# Reading side-chain swaps in a minibinder against a DUF222 protein

The target is a DUF222 domain-containing protein from Chloroflexota, and the sequence used here may be just one domain of it.

Target sequence: MNPLDEKTVEAVQQRAKDGRLGCADAFQIAGDLAVSPSMVGRAADALDVRLARCQLGLFGYGERKRIIVPAESVTADLEQAIREGLILGRLPCAVAWAIAVRFGIPRLEVASAAEKLEISLGQCQLGAF

The site lies on helices and neighboring loops, mainly in the target stretches Phe27 to Ser38 and Ala81 to Arg102, together with Gln123 and Gln125.

Starting binder, 63 residues: SNTLTRADFAALEALARYFREAERKGKRSLAKYYISRMFRAVGDGDARTLRRLNREFIRRLAQ

Modelled complex:
Amino acid sequence: MNPLDEKTVEAVQQRAKDGRLGCADAFQIAGDLAVSPSMVGRAADALDVRLARCQLGLFGYGERKRIIVPAESVTADLEQAIREGLILGRLPCAVAWAIAVRFGIPRLEVASAAEKLEISLGQCQLGAF
Amino acid sequence: SNTLTRADFAALEALARYFREAERKGKRSLAKYYISRMFRAVGDGDARTLRRLNREFIRRLAQ
Repeated sequence: MNPLDEKTVEAVQQRAKDGRLGCADAFQIAGDLAVSPSMVGRAADALDVRLARCQLGLFGYGERKRIIVPAESVTADLEQAIREGLILGRLPCAVAWAIAVRFGIPRLEVASAAEKLEISLGQCQLGAF
Repeated sequence: SNTLTRADFAALEALARYFREAERKGKRSLAKYYISRMFRAVGDGDARTLRRLNREFIRRLAQ
């Protein structure tokens, strides 16, 4: 496990608002500083900063903790991609992102499809779930 | 470069197909080993390690 990076801790402190750091902001920090997303998640933990606005909609939306609603329907191709993407019974965050890129749809739409299929998401890249 | 790309995310999507192929071939332990390390590499943003692990997994799965 790599030691906490001081520049990453400073970036989280500067970007955090009301004790929260958005998932998209966390990934921006990781990109800007060339550190892993997990390093940014660890820095947030060390600062008691909560991760928020999960790009898959699972957590961090104020009074509504999650904003995922089941899709009304899921195309056969998307269902197949999701089911083929399962690892140990869950759809990993990174795989859900890859499916979004492949299908040209928002990440939240992949999460909504998984919810309709009653498939759990897992392995948050920042360590939140 | 050591930055995850769209191709790296596409490789992660393919990983589940390789896991199912490993199960079919009776190589579930091999798949679990590589999959867990590949997701750790993703979490660490370590694209070089991810690509190396992916190549090794595919090679060993093919025998």

All structures and outcomes here were computed rather than measured, so each statement about binding is a prediction from a modeled interface. A script chose the swaps, and each variant was built on and compared with the baseline, the best design up to that point. The first baseline was the starting binder, which could not be placed confidently on the target.

## p.Ala16His/p.Asp44Tyr

The p.Ala16His/p.Asp44Tyr mutant was predicted to bind less avidly than the baseline. It put larger, ring-bearing side chains at binder position 16 in the first helix and position 44 in the second. Neither design had a reliable pose, so contacts could not explain the decline.

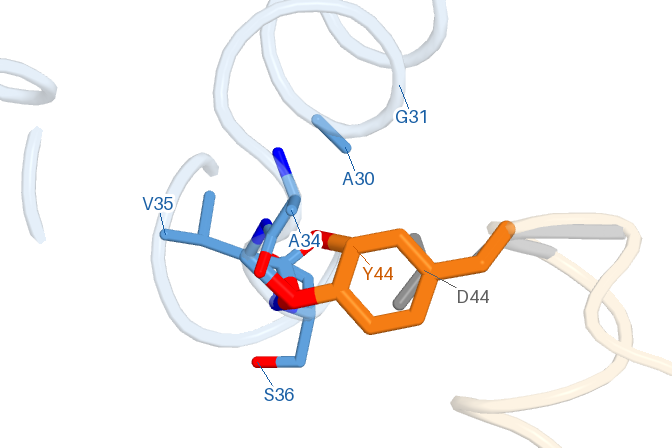
The p.Asp44Tyr swap near target Ala30, Gly31 and Val35, with the old binder laid onto the new pose, the old side chain gray, the new one orange and target residues blue. Here and below, any dashes link polar atoms that lie close in one sampled model; the text counts only contacts that most of the models share.

## p.Phe39Tyr/p.Gly45Leu

Applied to the starting binder, p.Phe39Tyr/p.Gly45Leu yielded a looser predicted binder. One swap added a hydroxyl to a ring in the second helix, and the other replaced a flexible loop glycine. The placement stayed uncertain, and neither swap could be singled out.

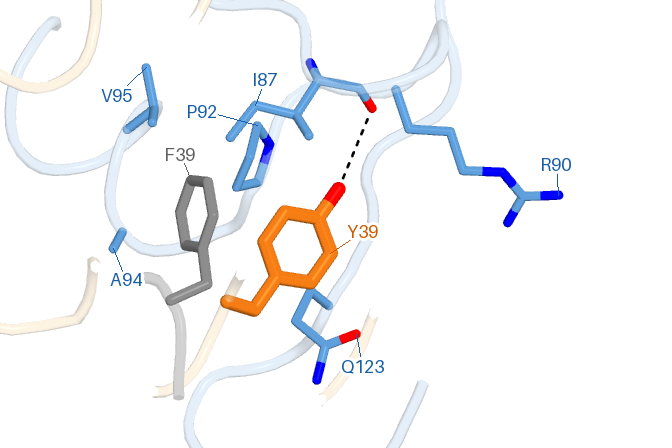
The p.Phe39Tyr swap with target Ile87, Pro92, Ala94 and Val95.

## p.Phe9Tyr

The computed effect of p.Phe9Tyr on binding was about neutral. Tyr9, in the binder's first helix, rested against target Ala98, whereas Phe9 had no trustworthy placement. That contact brought no clear advantage, and the starting binder remained the baseline.

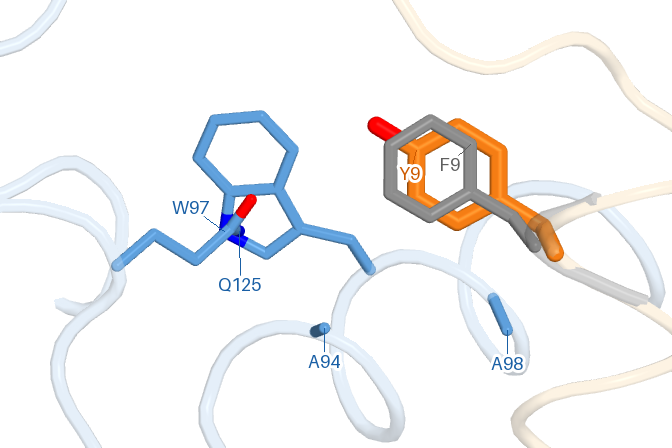
The p.Phe9Tyr swap with target Ala94, Trp97 and Ala98.

## p.Phe39Tyr/p.Gly43Ala

With p.Phe39Tyr/p.Gly43Ala, the binder was expected to bind less tightly. The swaps added a hydroxyl and a methyl group one turn apart on the second helix. Without a dependable pose before or after, the cause stayed open.

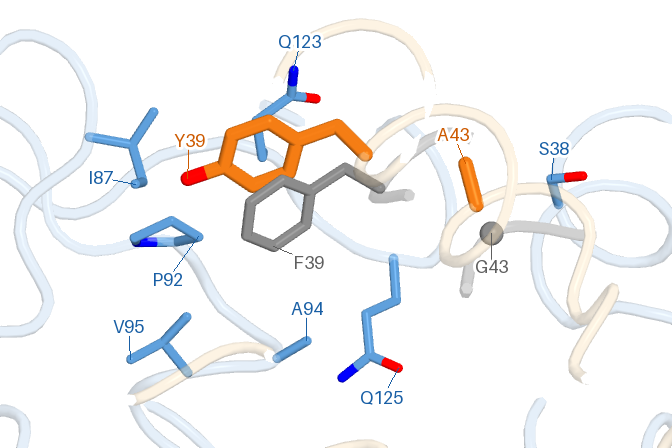
The p.Phe39Tyr/p.Gly43Ala swaps with target Ser38, Pro92, Val95 and Gln125.

## p.Ala16Pro/p.Asp44Asn

The p.Ala16Pro/p.Asp44Asn mutant was predicted to bind far more avidly than the baseline. The binder now settled into a defined pose, with Pro16 against target Gly85 and Ile87, and Asn44 grazing target Ala30 and Gly31.

Proline usually strains a helix, but its compact ring may have suited the close approach to a glycine, which has no side chain. Asn44 removed a negative charge while keeping a similar size. The credit belonged to the pair, and both swaps entered the new baseline.

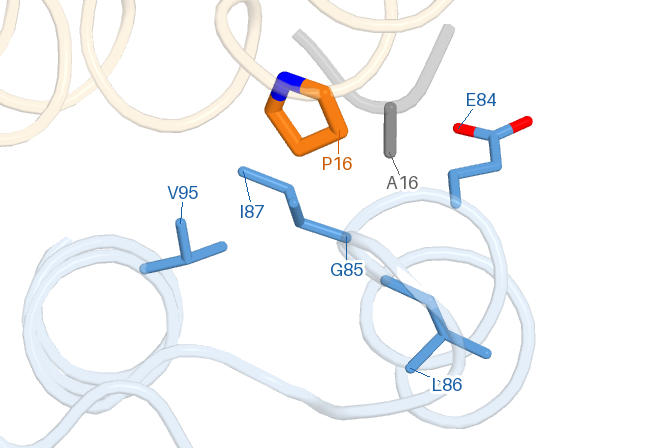
The p.Ala16Pro swap with target Glu84, Gly85, Leu86 and Ile87.

## p.Phe9Tyr with Pro16 and Asn44

Applied to this new baseline, p.Phe9Tyr yielded a looser predicted binder. Both Phe9 and Tyr9 lay against target Ala98 and Val101, so no lost contact explained the result. Those nonpolar side chains offer a hydroxyl no hydrogen-bond partner, a cost that may have shown only once the binder had a settled pose.

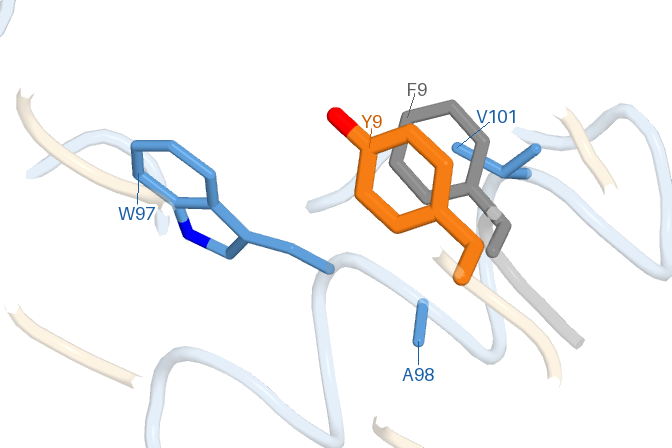
The p.Phe9Tyr swap with target Trp97, Ala98 and Val101.

## p.Phe9Arg

The computed effect of p.Phe9Arg was strongly detrimental. Phe9 had covered target Ala98 and Val101, but with arginine the binder could no longer be placed reliably. A flexible, charged side chain was probably a poor substitute for a ring on this greasy patch.

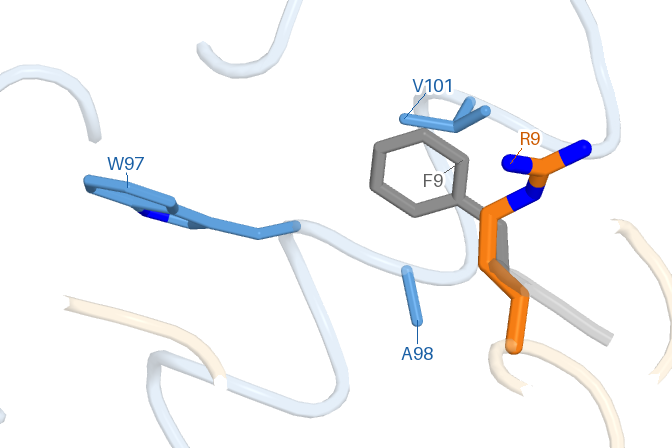
The p.Phe9Arg swap with target Trp97, Ala98 and Val101.

## p.Phe19Tyr

With p.Phe19Tyr, the binder was expected to bind much less tightly. Phe19, in the first helix, had leaned on target Ile87 and Leu88, while Tyr19 kept only Leu88. Accommodating the hydroxyl may have drawn the ring away from this hydrophobic loop.

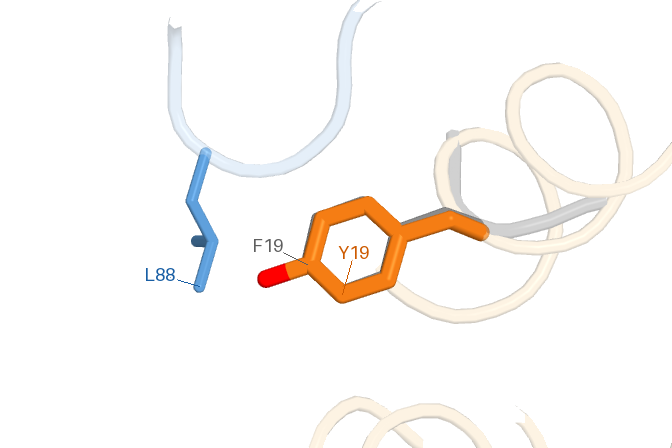
The p.Phe19Tyr swap with target Leu88, the old binder laid onto the new pose.

## p.Glu23Lys

The p.Glu23Lys mutant was predicted to bind less avidly than the baseline. Binder Glu23, one turn beyond Phe19, had only brushed target Leu88, and Lys23 made no lasting contact. So small a change in contacts explained little. The charge reversal might instead have disturbed the binder's own helix, which has several arginines and lysines nearby.

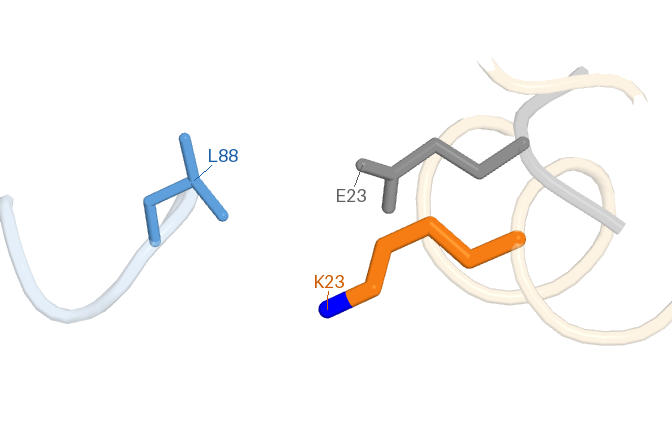
The p.Glu23Lys swap with target Leu88.

## p.Phe19Lys

Applied to the baseline, p.Phe19Lys yielded a far looser predicted binder. The ring that had covered target Ile87 and Leu88 was gone, and the pose became uncertain. Together with the tyrosine result, this suggested that the loop favored a wholly nonpolar partner.

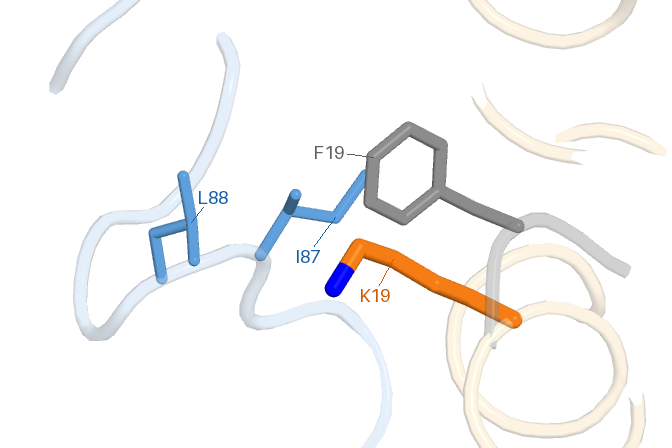
The p.Phe19Lys swap with target Ile87 and Leu88.

## p.Phe39His

The computed effect of p.Phe39His was strongly detrimental. Binder Phe39 had nestled against target Pro92, Ala94 and Val95, whereas the histidine variant had no reliable placement. Histidine is also aromatic, but its smaller, more polar ring probably matched this hydrocarbon surface poorly.

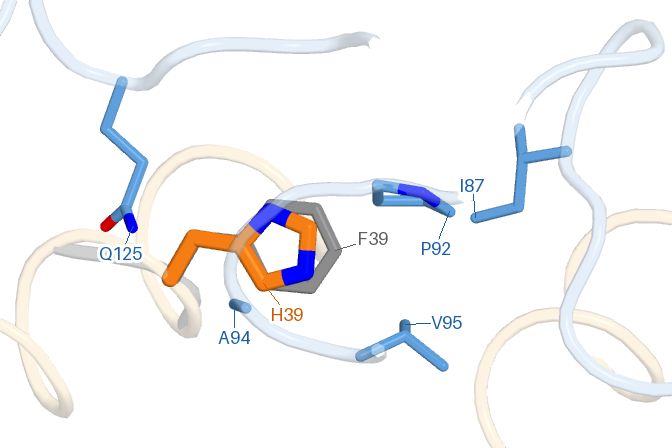
The p.Phe39His swap with target Pro92, Ala94 and Val95, the variant laid onto the earlier design's pose.

## p.Glu13Lys

With p.Glu13Lys, the binder was expected to bind much less tightly. Glu13, in the first helix, had lain against target Ile99 and Arg102 and formed a salt bridge with the arginine. With lysine, no dependable pose remained, plausibly because an attraction between opposite charges had become a repulsion.

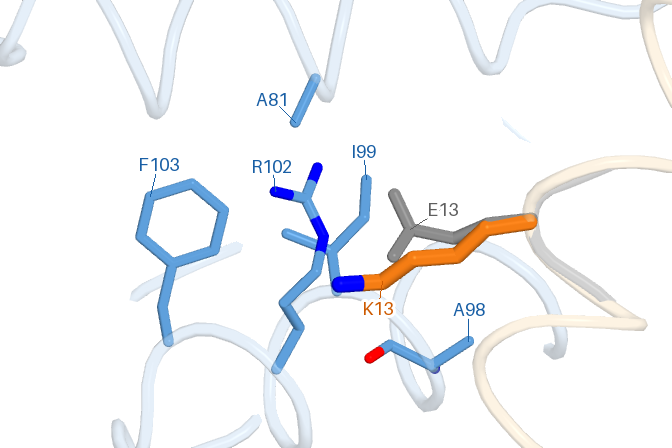
The p.Glu13Lys swap with target Ile99 and Arg102, the variant laid onto the earlier design's pose.

## p.Pro16Leu

The p.Pro16Leu mutant was predicted to bind far less avidly than the baseline. Pro16 had fitted against target Gly85 and Ile87, and with leucine the pose was no longer trustworthy, even though Asn44 remained. Leucine is hydrophobic and favors helices, so proline's compact shape or its effect on the backbone probably mattered more than either property.

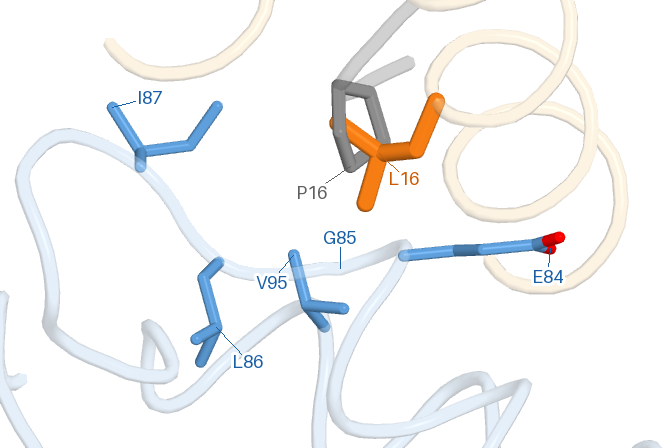
The p.Pro16Leu swap with target Gly85, Leu86 and Ile87.

## p.Val42Phe

Applied to the baseline, p.Val42Phe yielded a tighter predicted binder. Val42, in the second helix, had made no lasting contact, but Phe42 reached target Ala94, Trp97 and Gln125. The larger ring apparently spanned a gap that valine could not, extending the nonpolar surface beside binder Phe39. This variant became the baseline.

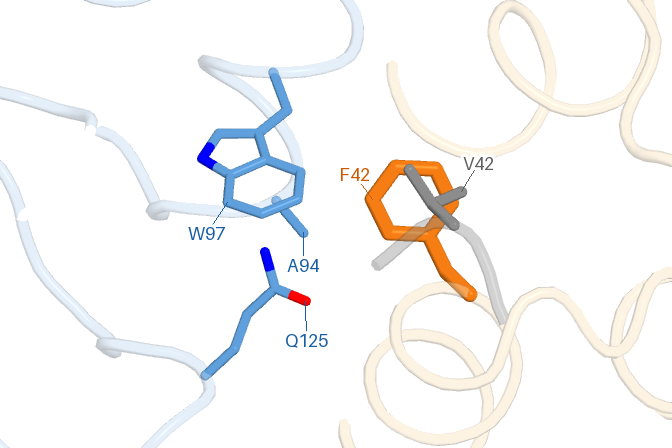
The p.Val42Phe swap with target Ala94, Trp97 and Gln125.

## p.Phe9Leu/p.Lys27Asp

The computed effect of p.Phe9Leu/p.Lys27Asp was strongly detrimental. Leu9 still touched target Ala98 and Val101, and binder loop position 27 had no persistent contact as either lysine or aspartate. Elsewhere, binder Pro16 gained a contact with target Leu86, while binder Arg20 lost its hydrogen bond to the backbone of target Glu84. The first helix may have shifted, but the loss could not be assigned to either swap.

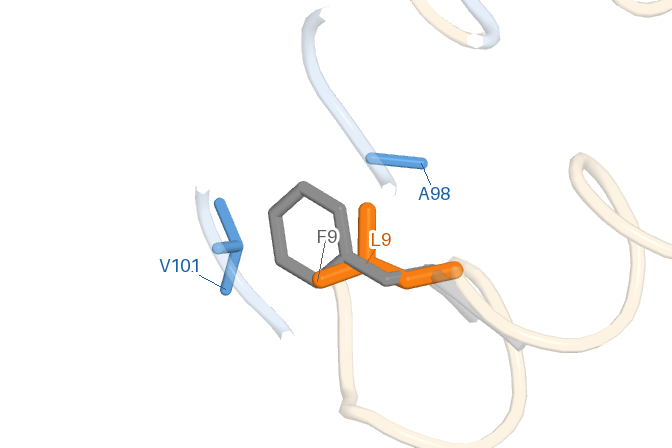
The p.Phe9Leu swap with target Ala98 and Val101.

## p.Glu13Gln

With p.Glu13Gln, the binder was expected to bind much less tightly. Glutamine has nearly the shape of glutamate but cannot form its salt bridge with target Arg102, and the pose became uncertain. Since both a neutral and a positive replacement fared badly, the negative charge itself appeared to be important.

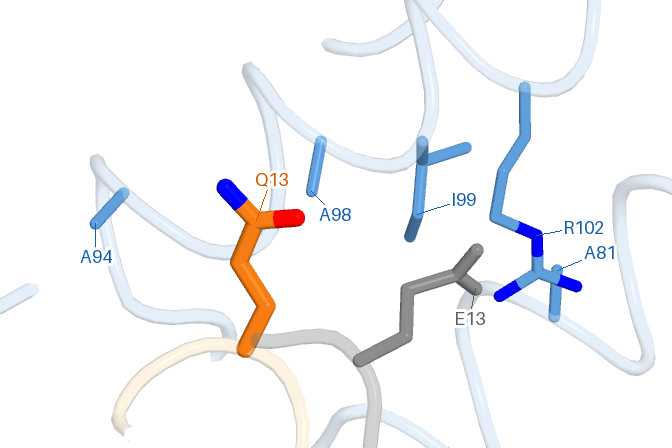
The p.Glu13Gln swap with target Ala98, Ile99 and Arg102.

## p.Leu12Val/p.Phe39Tyr

The p.Leu12Val/p.Phe39Tyr mutant was predicted to bind less avidly than the baseline. In the first helix, Leu12 had only skimmed target Ala94, Val95 and Ala98, while Val12 sat more firmly on the two alanines. Tyr39, however, kept Ala94 and lost Pro92 and Val95, and binder Ile35 lost target Ile87.

This fitted a preference for a nonpolar ring at position 39. Tyrosine was never tested alone there, so its share of the decline remained an inference.

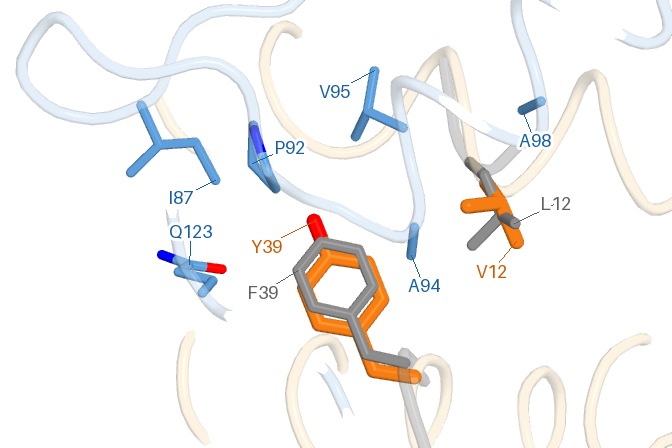
The p.Leu12Val/p.Phe39Tyr swaps with target Pro92, Ala94, Val95 and Ala98.

## p.Arg40Gln

Applied to the baseline, p.Arg40Gln yielded a far tighter predicted binder. Arg40, in the second helix, had made only glancing contact with target Ser36, Pro37 and Ser38. Gln40 settled against all three, hydrogen-bonding to Ser38 and to the backbones of Ser38 and Gln125. Its shorter, neutral side chain can both donate and accept hydrogen bonds, which probably suited this polar spot.

Other contacts appeared too. The backbone of binder Gly43 hydrogen-bonded to target Gln125, binder Asn44 closed onto target Ala30, and binder Glu13 reached target Ala98. The swap was carried forward.

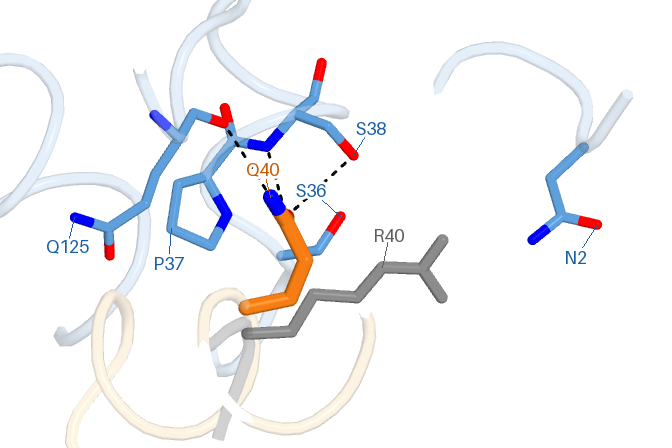
The p.Arg40Gln swap with target Ser36, Pro37, Ser38 and Gln125.

## The resulting design

The best design overall carried p.Ala16Pro/p.Arg40Gln/p.Val42Phe/p.Asp44Asn. It was predicted to bind far better than the starting binder, with a confidently modeled interface.

Final sequence: SNTLTRADFAALEALPRYFREAERKGKRSLAKYYISRMFQAFGNGDARTLRRLNREFIRRLAQ

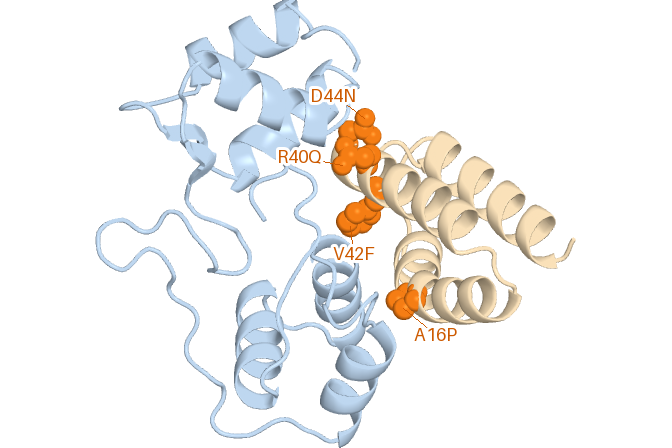
The final complex, with the target pale blue, the binder pale orange and side chains that differ from the start as orange spheres.

## What this target wants from a binder

Along the binder's first helix, the predictions favored phenylalanine at position 9 against target Ala98 and Val101, and at position 19 against Ile87 and Leu88. Between them, they favored a negative charge at 13 for target Arg102 and a compact proline at 16 against Gly85 and Ile87. Binder Leu12 on target Ala98 and binder Arg20, hydrogen-bonded to the Glu84 backbone, completed this face, although neither was varied alone.

Along the second helix, they favored nonpolar rings at 39, over target Pro92, Ala94 and Val95, and at 42, against Ala94 and Trp97, with binder Ile35 supporting them on target Ile87. The polar part of the site suited a neutral amide at 40, bonding to Ser38 and Gln125. Binder Gly43 added a backbone hydrogen bond to Gln125, and Asn44 lay against target Ala30 and Val35 and bonded to the Val35 backbone, though neither contribution was isolated.

The predictions argued against polar or charged replacements for Phe9, Phe19 and Phe39, even ones as similar as tyrosine or histidine. They also disfavored removing the charge at 13, leucine at 16, lysine at 23 and arginine at 40.